# Nanobody design review: a HicA family toxin

The target was a bacterial HicA family toxin from a type II toxin-antitoxin system.

Target sequence: MKLPRDLSGTEVARRLARHYGYRVTRTRGSHMTVTLTARGEDHQVTVPRHRDVRIGTLNAIIADVAAFLGLPKQAVCDTLFG

Starting nanobody, numbered sequentially rather than by an antibody scheme: QVQLVESGGGSVQAGGSLRLSCAASGRTDSINDMAWFRQAPGKERENVAVISWDGGTTYYAESVKGRFTISRDNAKNTVYLQMNSLKPEDTAVYYCAAADWVAPDPYNPNEYKYWGQGTQVTVSS

Modelled complex:
Amino acid sequence: MKLPRDLSGTEVARRLARHYGYRVTRTRGSHMTVTLTARGEDHQVTVPRHRDVRIGTLNAIIADVAAFLGLPKQAVCDTLFG
Amino acid sequence: QVQLVESGGGSVQAGGSLRLSCAASGRTDSINDMAWFRQAPGKERENVAVISWDGGTTYYAESVKGRFTISRDNAKNTVYLQMNSLKPEDTAVYYCAAADWVAPDPYNPNEYKYWGQGTQVTVSS
Repeated sequence: MKLPRDLSGTEVARRLARHYGYRVTRTRGSHMTVTLTARGEDHQVTVPRHRDVRIGTLNAIIADVAAFLGLPKQAVCDTLFG
Repeated sequence: QVQLVESGGGSVQAGGSLRLSCAASGRTDSINDMAWFRQAPGKERENVAVISWDGGTTYYAESVKGRFTISRDNAKNTVYLQMNSLKPEDTAVYYCAAADWVAPDPYNPNEYKYWGQGTQVTVSS
């Protein structure tokens, strides 16, 4: 799985909103919480607000989203960045 | 709970430059996307430029690319629009807008919760 480097956290949040409907529900300092409600269940993901989200953090966000949605990580990656 | 105040509008001849400012006050810690929109008489409000909270992502309308630059200074809670090589077609009321979320469609005015009252820009030939 090839992930973009130097992607801003705001752009990660924007792509999650655009493709899956996650919405910022809280902003605190250098982090924001994006939330999706599906099947009567809320899923919250913490996304950094800074420019250069590290690859490890991005990978963890993708894995978390994929687990909630019941999708392979590669499918989520392709949708967000493909 | 967020107030936006535009300044810097005025009249200028074609080819000239103006710099707009938008100062935010109130609960500014929750603001994410900020944008400039404009509306000419008889036309719909249209996006001019968008900037993310960290300044790392900017979007521009095709009609202004290469001529306008959006920037922000979060220490001053202020966003700017530098407008160069102005044309009569740029004549409009310019509005500052802000969202407390990250807009999935940053060109769409419905994504923005807070609006200024606007500042007039007039470009004469």

All structures and binding changes described here were computed predictions, not laboratory measurements.

## 1. V102S

V102S vs. the incumbent, at this point the starting nanobody: predicted to bind more weakly.

In the binder's CDR3, V102 had rested against the target's helix residues T10, A13 and R14 and its strand residue V24. With serine there, the complex could not be modelled with confidence. A smaller, polar side chain probably left this patch poorly filled and offered little to its nonpolar surfaces. V102 stayed.

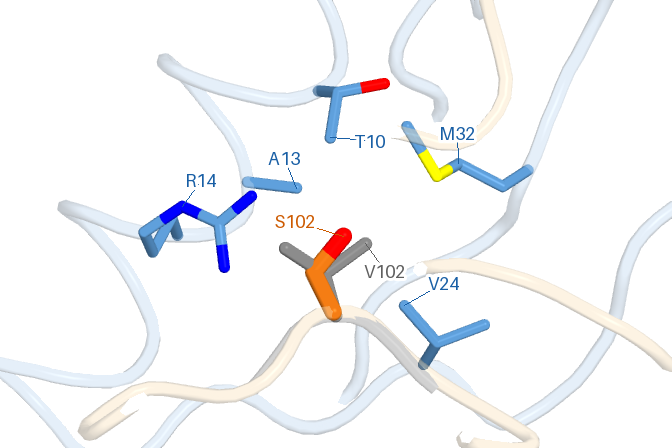
V102S laid onto the earlier design's pose, with the old side chain in gray, the new one in orange and target residues T10, A13, R14, V24 and M32 in blue. Here and below, any dashes link polar atoms that lie close in one sampled model; only those that persist from model to model count as bonds in the text.

## 2. P104F

When P104F was applied, contact with the target was predicted to weaken.

P104, also in CDR3, had lain against target A17 and R18 and accepted a backbone hydrogen bond from R18. The variant had no reliable pose. Phenylalanine may have been too bulky against the helix, or the loop may have missed proline's rigidity. The mutation was dropped.

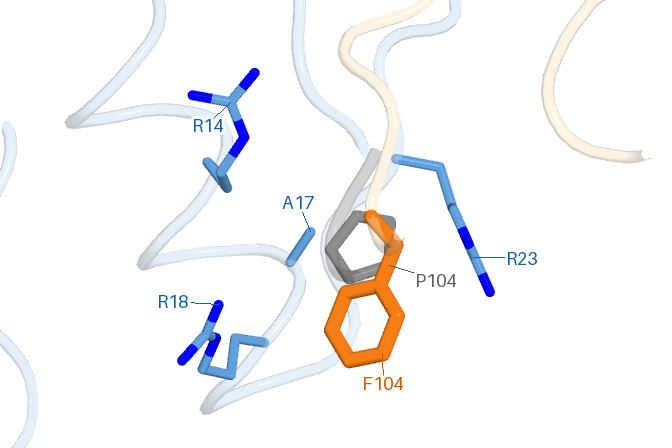
P104F with target residues R14, A17, R18 and R23.

## 3. W53L, P104A and P106W

My read on W53L, P104A and P106W together: probably a loss in predicted affinity.

The binder's W53, in CDR2, had packed against target R49. In CDR3, P104 had met target A17 and R18, while P106 only grazed R14 and R18. The variant's placement was uncertain, so its contacts could not be compared. Removing an aromatic face and two backbone-restricting prolines offered several possible causes, none isolated here. The starting design remained the incumbent.

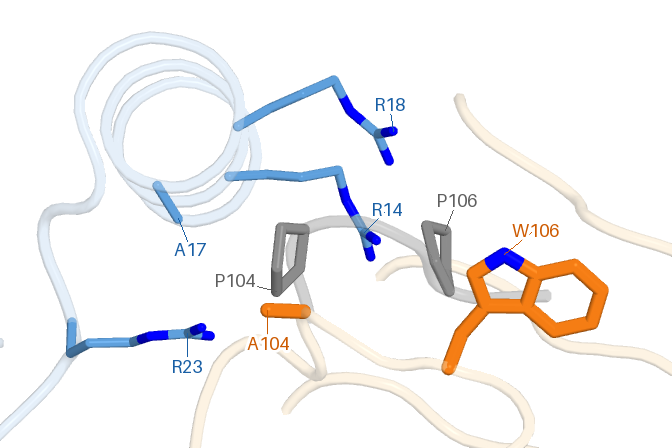
P104A and P106W with target residues R14, A17, R18 and R23.

## 4. S30N and Y59R

S30N with Y59R vs. the incumbent: stronger predicted binding.

Binder position 30, in CDR1, only brushed target T27 as either serine or asparagine. In CDR2, Y59 had hydrogen-bonded to target E11 and R14 and packed against R14, whereas R59 made no consistent contact.

The new interactions appeared at binder D54, which gained hydrogen bonds to target S8 and the backbone of G9 and T10. An aspartate suits the start of a helix, where backbone NH groups lack partners. Meanwhile, binder D54, W101 and N32 lost their respective packing on target R51, packing on R23 and hydrogen bond to T27. A reseated CDR2 may have explained the gain, but neither mutation could be credited alone. Both were carried forward.

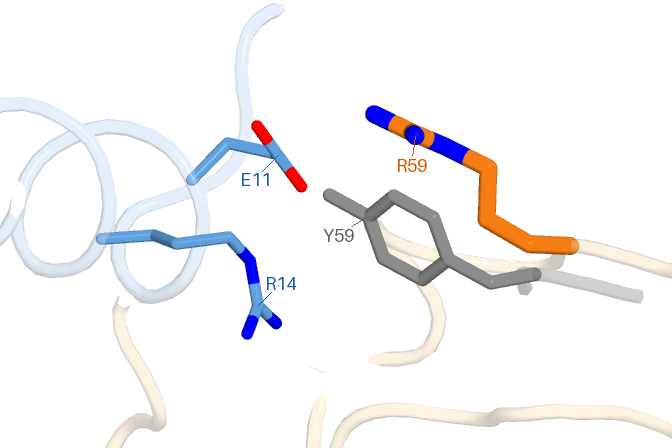
Y59R with target residues E11 and R14.

## 5. W53D

With W53D applied, binding was predicted to weaken sharply.

Binder W53 had packed against R49 in a target loop, and the aspartate variant could not be placed reliably. Opposite charges might suggest a salt bridge, but arginine also presents a flat guanidinium group and a hydrocarbon stem that suit an aromatic ring. Losing that packing, and adding a charge beside binder D54, probably outweighed any attraction. W53 was retained.

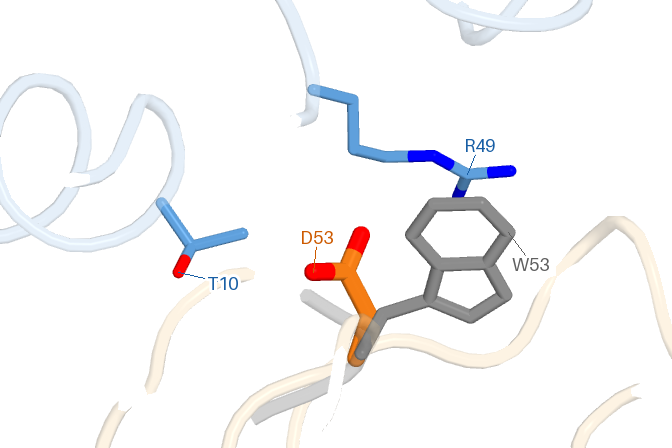
W53D laid onto the earlier design's pose, with target residues T10 and R49.

## 6. W53F

My read on W53F: probably a large gain in predicted affinity.

F53 packed against target R49, as tryptophan had. Binder N32 regained its hydrogen bond to target T27, while binder D54 lost a backbone hydrogen bond to target R51. That modest exchange did not explain the size of the gain. Phenylalanine may have preserved the aromatic contact while fitting the space more easily. This variant became the incumbent.

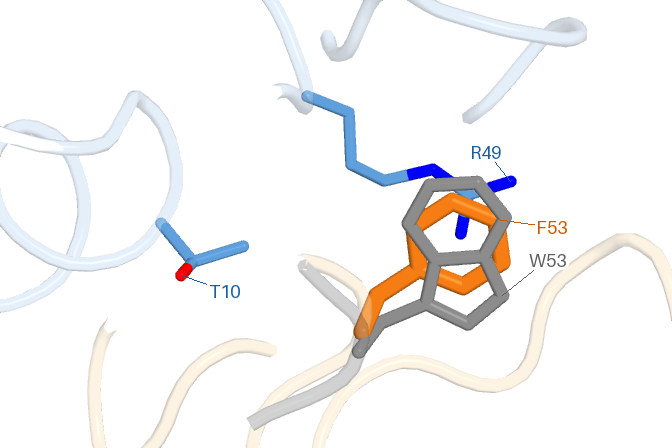
W53F with target residues T10 and R49.

## 7. T57S, V102I and D105Y

T57S, V102I and D105Y vs. the incumbent: predicted to bind more strongly.

In CDR2, S57 preserved threonine's hydrogen bonds to target E11 and R14, traded packing on R14 for packing on E11, and added a backbone hydrogen bond to R14. In CDR3, I102 kept valine's contacts with target T10, A13, R14 and V24 and also reached M32, consistent with its extra carbon. Y105 lay against target R18, where aspartate had made no lasting contact.

Elsewhere, binder D54 recovered its packing on target R51, and binder G56 gained a backbone hydrogen bond to target S8. Binder R59 sat close to the like-charged target R14. The binder also lost the backbone bond from P104 to target R18 and the packing of P106 on target R14. Each mutation offered a plausible benefit, but their shares were unresolved. All three were kept.

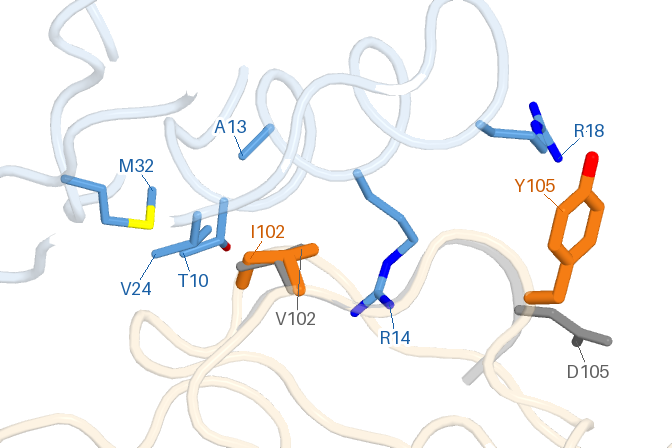
V102I and D105Y with target residues T10, A13, R14, R18, V24 and M32.

## 8. D33E, F53W and R59Y

When D33E, F53W and R59Y were applied, the interaction was predicted to become much weaker.

In CDR1, E33 maintained the salt bridge that D33 had made with target R14, and binder W53 still packed on target R49. Binder R59 had by now formed a salt bridge with target E11, which Y59 did not replace with any stable contact, although it removed the like charge near R14.

Binder D54 lost its packing on target R51, S57 its backbone bond to target R14, and I102 its reach to target M32. These scattered losses suggested poorer seating, without identifying the mutation responsible. None was kept.

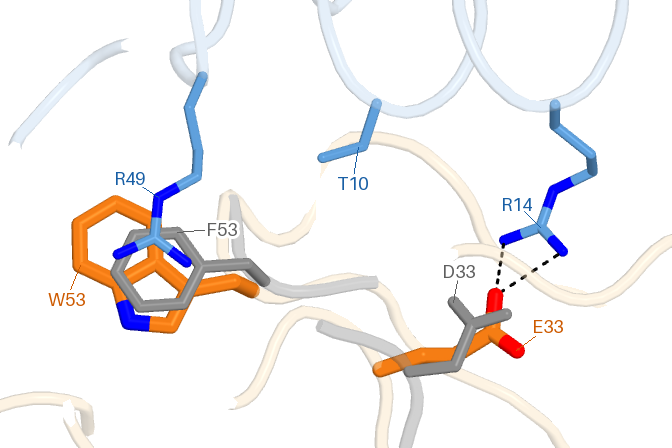
F53W and D33E with target residues T10, R14 and R49.

## 9. V50D and P104L

My read on V50D with P104L: probably a large loss in predicted affinity.

V50, at the base of CDR2, had been at the fringe of target R14, while binder P104 packed against target A17 and R18. No dependable pose emerged for the variant. Aspartate may have put a charge in a sheltered position, and leucine may have altered CDR3's shape, but the pair could not separate these effects. The incumbent stood.

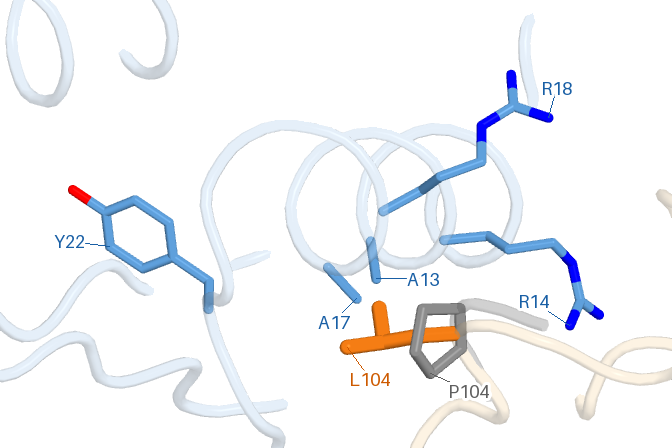
P104L laid onto the earlier design's pose, with target residues A13, R14, A17, R18 and Y22.

## 10. D100V

D100V vs. the incumbent: predicted to be much weaker.

D100, in CDR3, had made only glancing contact with target V24 and T27, yet its replacement left the binding pose uncertain. Direct contacts did not explain this. The aspartate may have supported the loop's conformation or complemented the arginine-rich surface from a distance. It was retained.

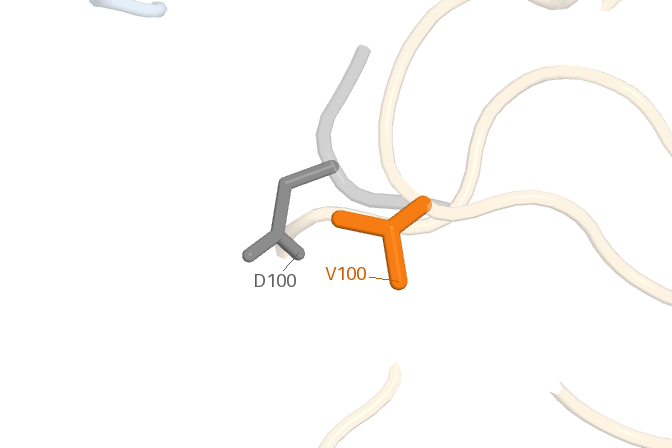
D100V, with no target residue close enough to be drawn.

## 11. D54H and I102K

With D54H and I102K applied, binding was expected to weaken greatly.

Binder D54 had hydrogen-bonded to target S8 and T10 and to the backbone of G9, T10 and H50, while packing against T10, R49, H50 and R51. Binder I102 had filled the patch between the target's helix and its V24 and M32.

The variant yielded no trustworthy pose. Histidine could hardly reproduce a compact carboxylate's bonding, and lysine brought positive charge to a largely nonpolar site beside target R14. Either could have been responsible, and both were discarded.

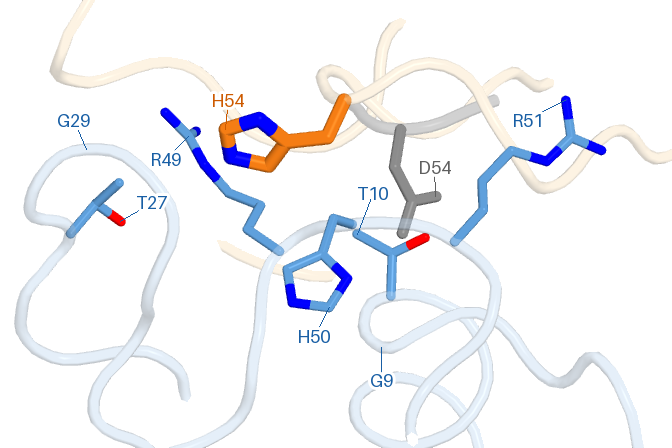
D54H laid onto the earlier design's pose, with target residues including G9, T10, R49, H50 and R51.

## 12. F53W

My read on F53W alone: probably a large drop in predicted affinity.

Binder F53 had packed against target R49, and restoring tryptophan left the complex without a well-defined pose. Together with trial 6, this showed a predicted preference for phenylalanine in two backgrounds, plausibly because of its smaller ring. It also meant that F53W could have accounted for the loss in trial 8, leaving D33E and R59Y unresolved. F53 stayed.

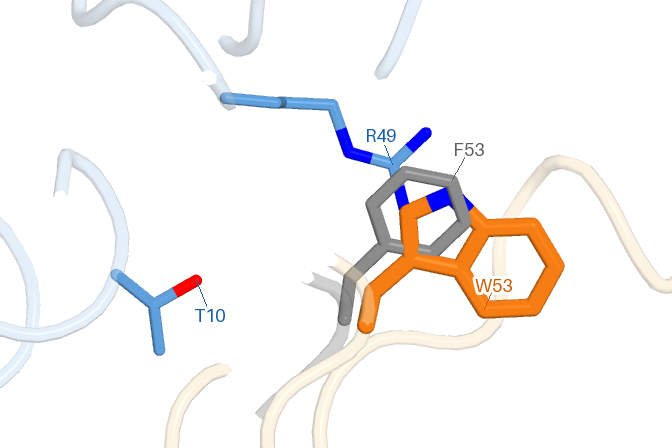
F53W with target residues T10 and R49.

## 13. P104V and Y105E

P104V with Y105E vs. the incumbent: far weaker predicted binding.

Binder V104 preserved proline's packing on target A17 and R18 and added a backbone hydrogen bond to R18. Binder E105 lost tyrosine's packing on R18 and formed no steady salt bridge in its place. In CDR2, G56 and S57 lost their backbone bonds to target S8 and R14, respectively.

As at position 53, an acid had replaced an aromatic ring beside an arginine without a predicted benefit. Here, though, the loss of proline could also have contributed. Neither mutation was kept.

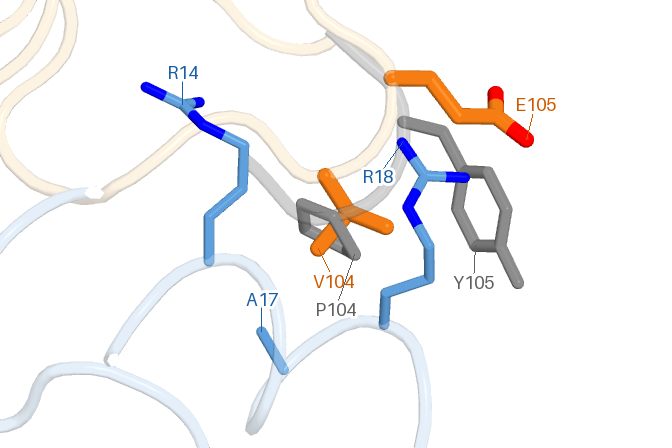
P104V and Y105E with target residues R14, A17 and R18.

## 14. S57A

When S57A was applied, contact with the target was predicted to weaken substantially.

Binder S57 had hydrogen-bonded to target E11 and R14, whereas A57 only skimmed S8, E11 and R14. The binder's D29, N32 and S52 also lost hydrogen bonds to target R49, T27 and T10, respectively. Binder P104 regained its backbone bond to target R18, and P106 its packing on target R14, but these did not compensate.

Both serine and threonine had bonded to E11 and R14, so the hydroxyl was probably what mattered. S57 was retained.

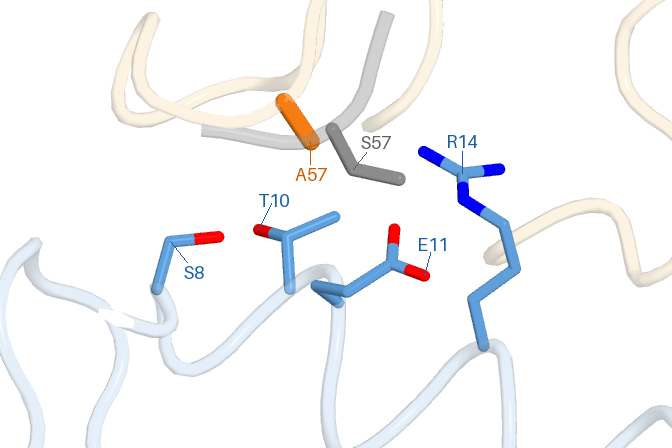
S57A with target residues S8, T10, E11 and R14.

## 15. S52A, F53P and G56W

My read on S52A, F53P and G56W, all in CDR2: probably a steep loss in predicted affinity.

A52 kept serine's packing on target T10 but lost its hydrogen bond. P53 scarcely reached target R49. W56 packed on target R51 but gave up glycine's backbone bond to target S8.

In CDR1, D29 and I31 lost backbone bonds to target R49, and N32 its bond to target T27. In CDR3, W101, P104 and P106 gained contacts with target R23, R18 and R14, respectively. Adding a proline and removing a glycine may have distorted the CDR2 turn, though no single cause was established. The incumbent was unchanged.

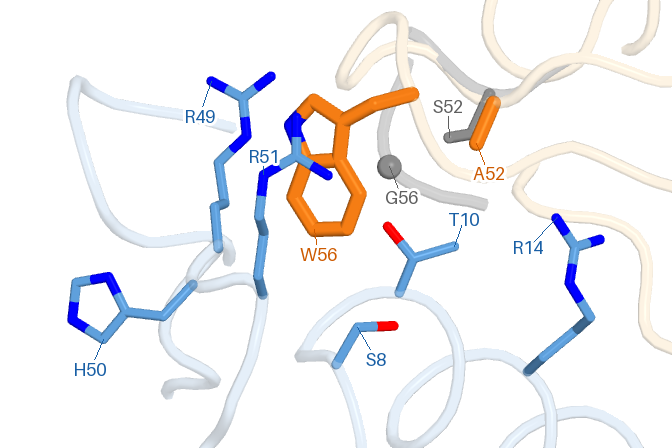
G56W and S52A, with the old binder laid onto the new pose, near target residues S8, T10, R14, R49, H50 and R51.

## 16. D100S

D100S vs. the incumbent: predicted to bind far more weakly.

Binder S100 stayed at the margin of target V24 and T27, like aspartate. The losses were remote: binder D29 and S57 lost backbone bonds to target R49 and R14, and binder D54 lost its bond to the backbone of target H50.

Since neither nonpolar valine nor polar serine could stand in for D100, its carboxylate probably played an indirect structural or electrostatic role. D100 stayed.

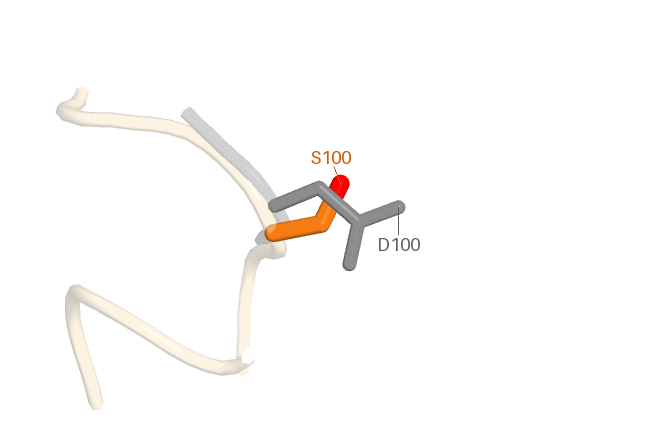
D100S, with no target residue close enough to be drawn.

## 17. Y107P

With Y107P applied, binding was predicted to strengthen.

Neither residue at this CDR3 position made sustained contact with the target. Elsewhere, binder N32 gained packing on target M32 and binder V50 on target R14, while binder R59 came near the like-charged target R15. Binder I31 lost its backbone bond to target R49, and binder D54 lost its bonds to the backbone of target G9 and T10.

These mixed changes did not clearly explain the gain. Proline may have restricted CDR3 to a favorable conformation. The mutation was kept.

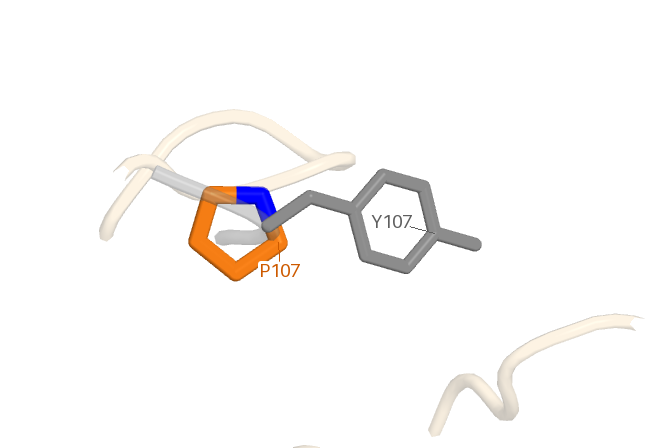
Y107P, with the old binder laid onto the new pose and no target residue close enough to be drawn.

## The final design

The best design overall came from trial 17 and carried S30N, W53F, T57S, Y59R, V102I, D105Y and Y107P. It had a confidently modelled interface and was predicted to bind far better than the starting nanobody.

Final sequence: QVQLVESGGGSVQAGGSLRLSCAASGRTDNINDMAWFRQAPGKERENVAVISFDGGSTRYAESVKGRFTISRDNAKNTVYLQMNSLKPEDTAVYYCAAADWIAPYPPNPNEYKYWGQGTQVTVSS

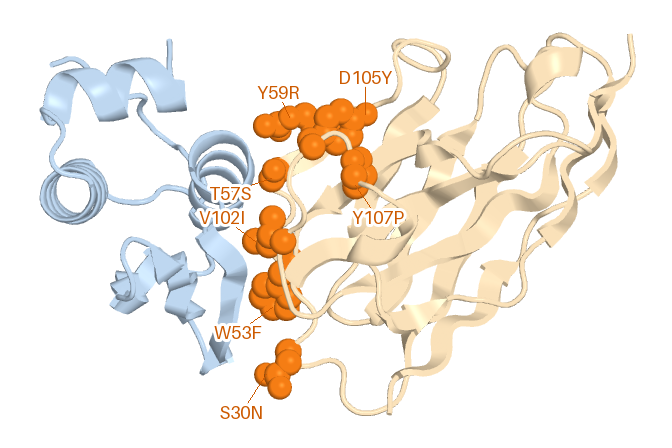
The whole final complex, with the target in pale blue, the binder in pale orange and the side chains that differ from the start as orange spheres.

## What this target wants from a binder

Along the target's helix, the predictions favored polar partners for E11 and R14. Binder position 57 needed a hydroxyl, while D33 and R59 supplied salt bridges to target R14 and E11, respectively. Beside these, a branched hydrophobic residue at binder position 102 covered target T10, A13, R14 and V24, with isoleucine extending to M32. Binder P104 and Y105 met the helix at A17 and R18, and binder E111 paired with target R23 on the strand.

Around the target's loops, the predictions favored phenylalanine at binder position 53 against R49. The best design also kept a compact, polar CDR2, with S52, D54, G55 and G56 bonding around target S8, T10, H50 and R51, and binder N32 bridging target T27 and R49. Away from direct contact, aspartate at binder position 100 and proline at 107 were both preferred.

The predictions argued against tryptophan or aspartate at binder position 53, serine at 102, alanine at 57 and valine or serine at 100. Every variant lacking P104 also fared worse, although only P104F was tested alone. Despite the target's many arginines, no variant that introduced an acidic residue improved predicted binding. The favored binder combined its existing carboxylates with aromatic packing on those arginines and a close hydrophobic fit beside the helix.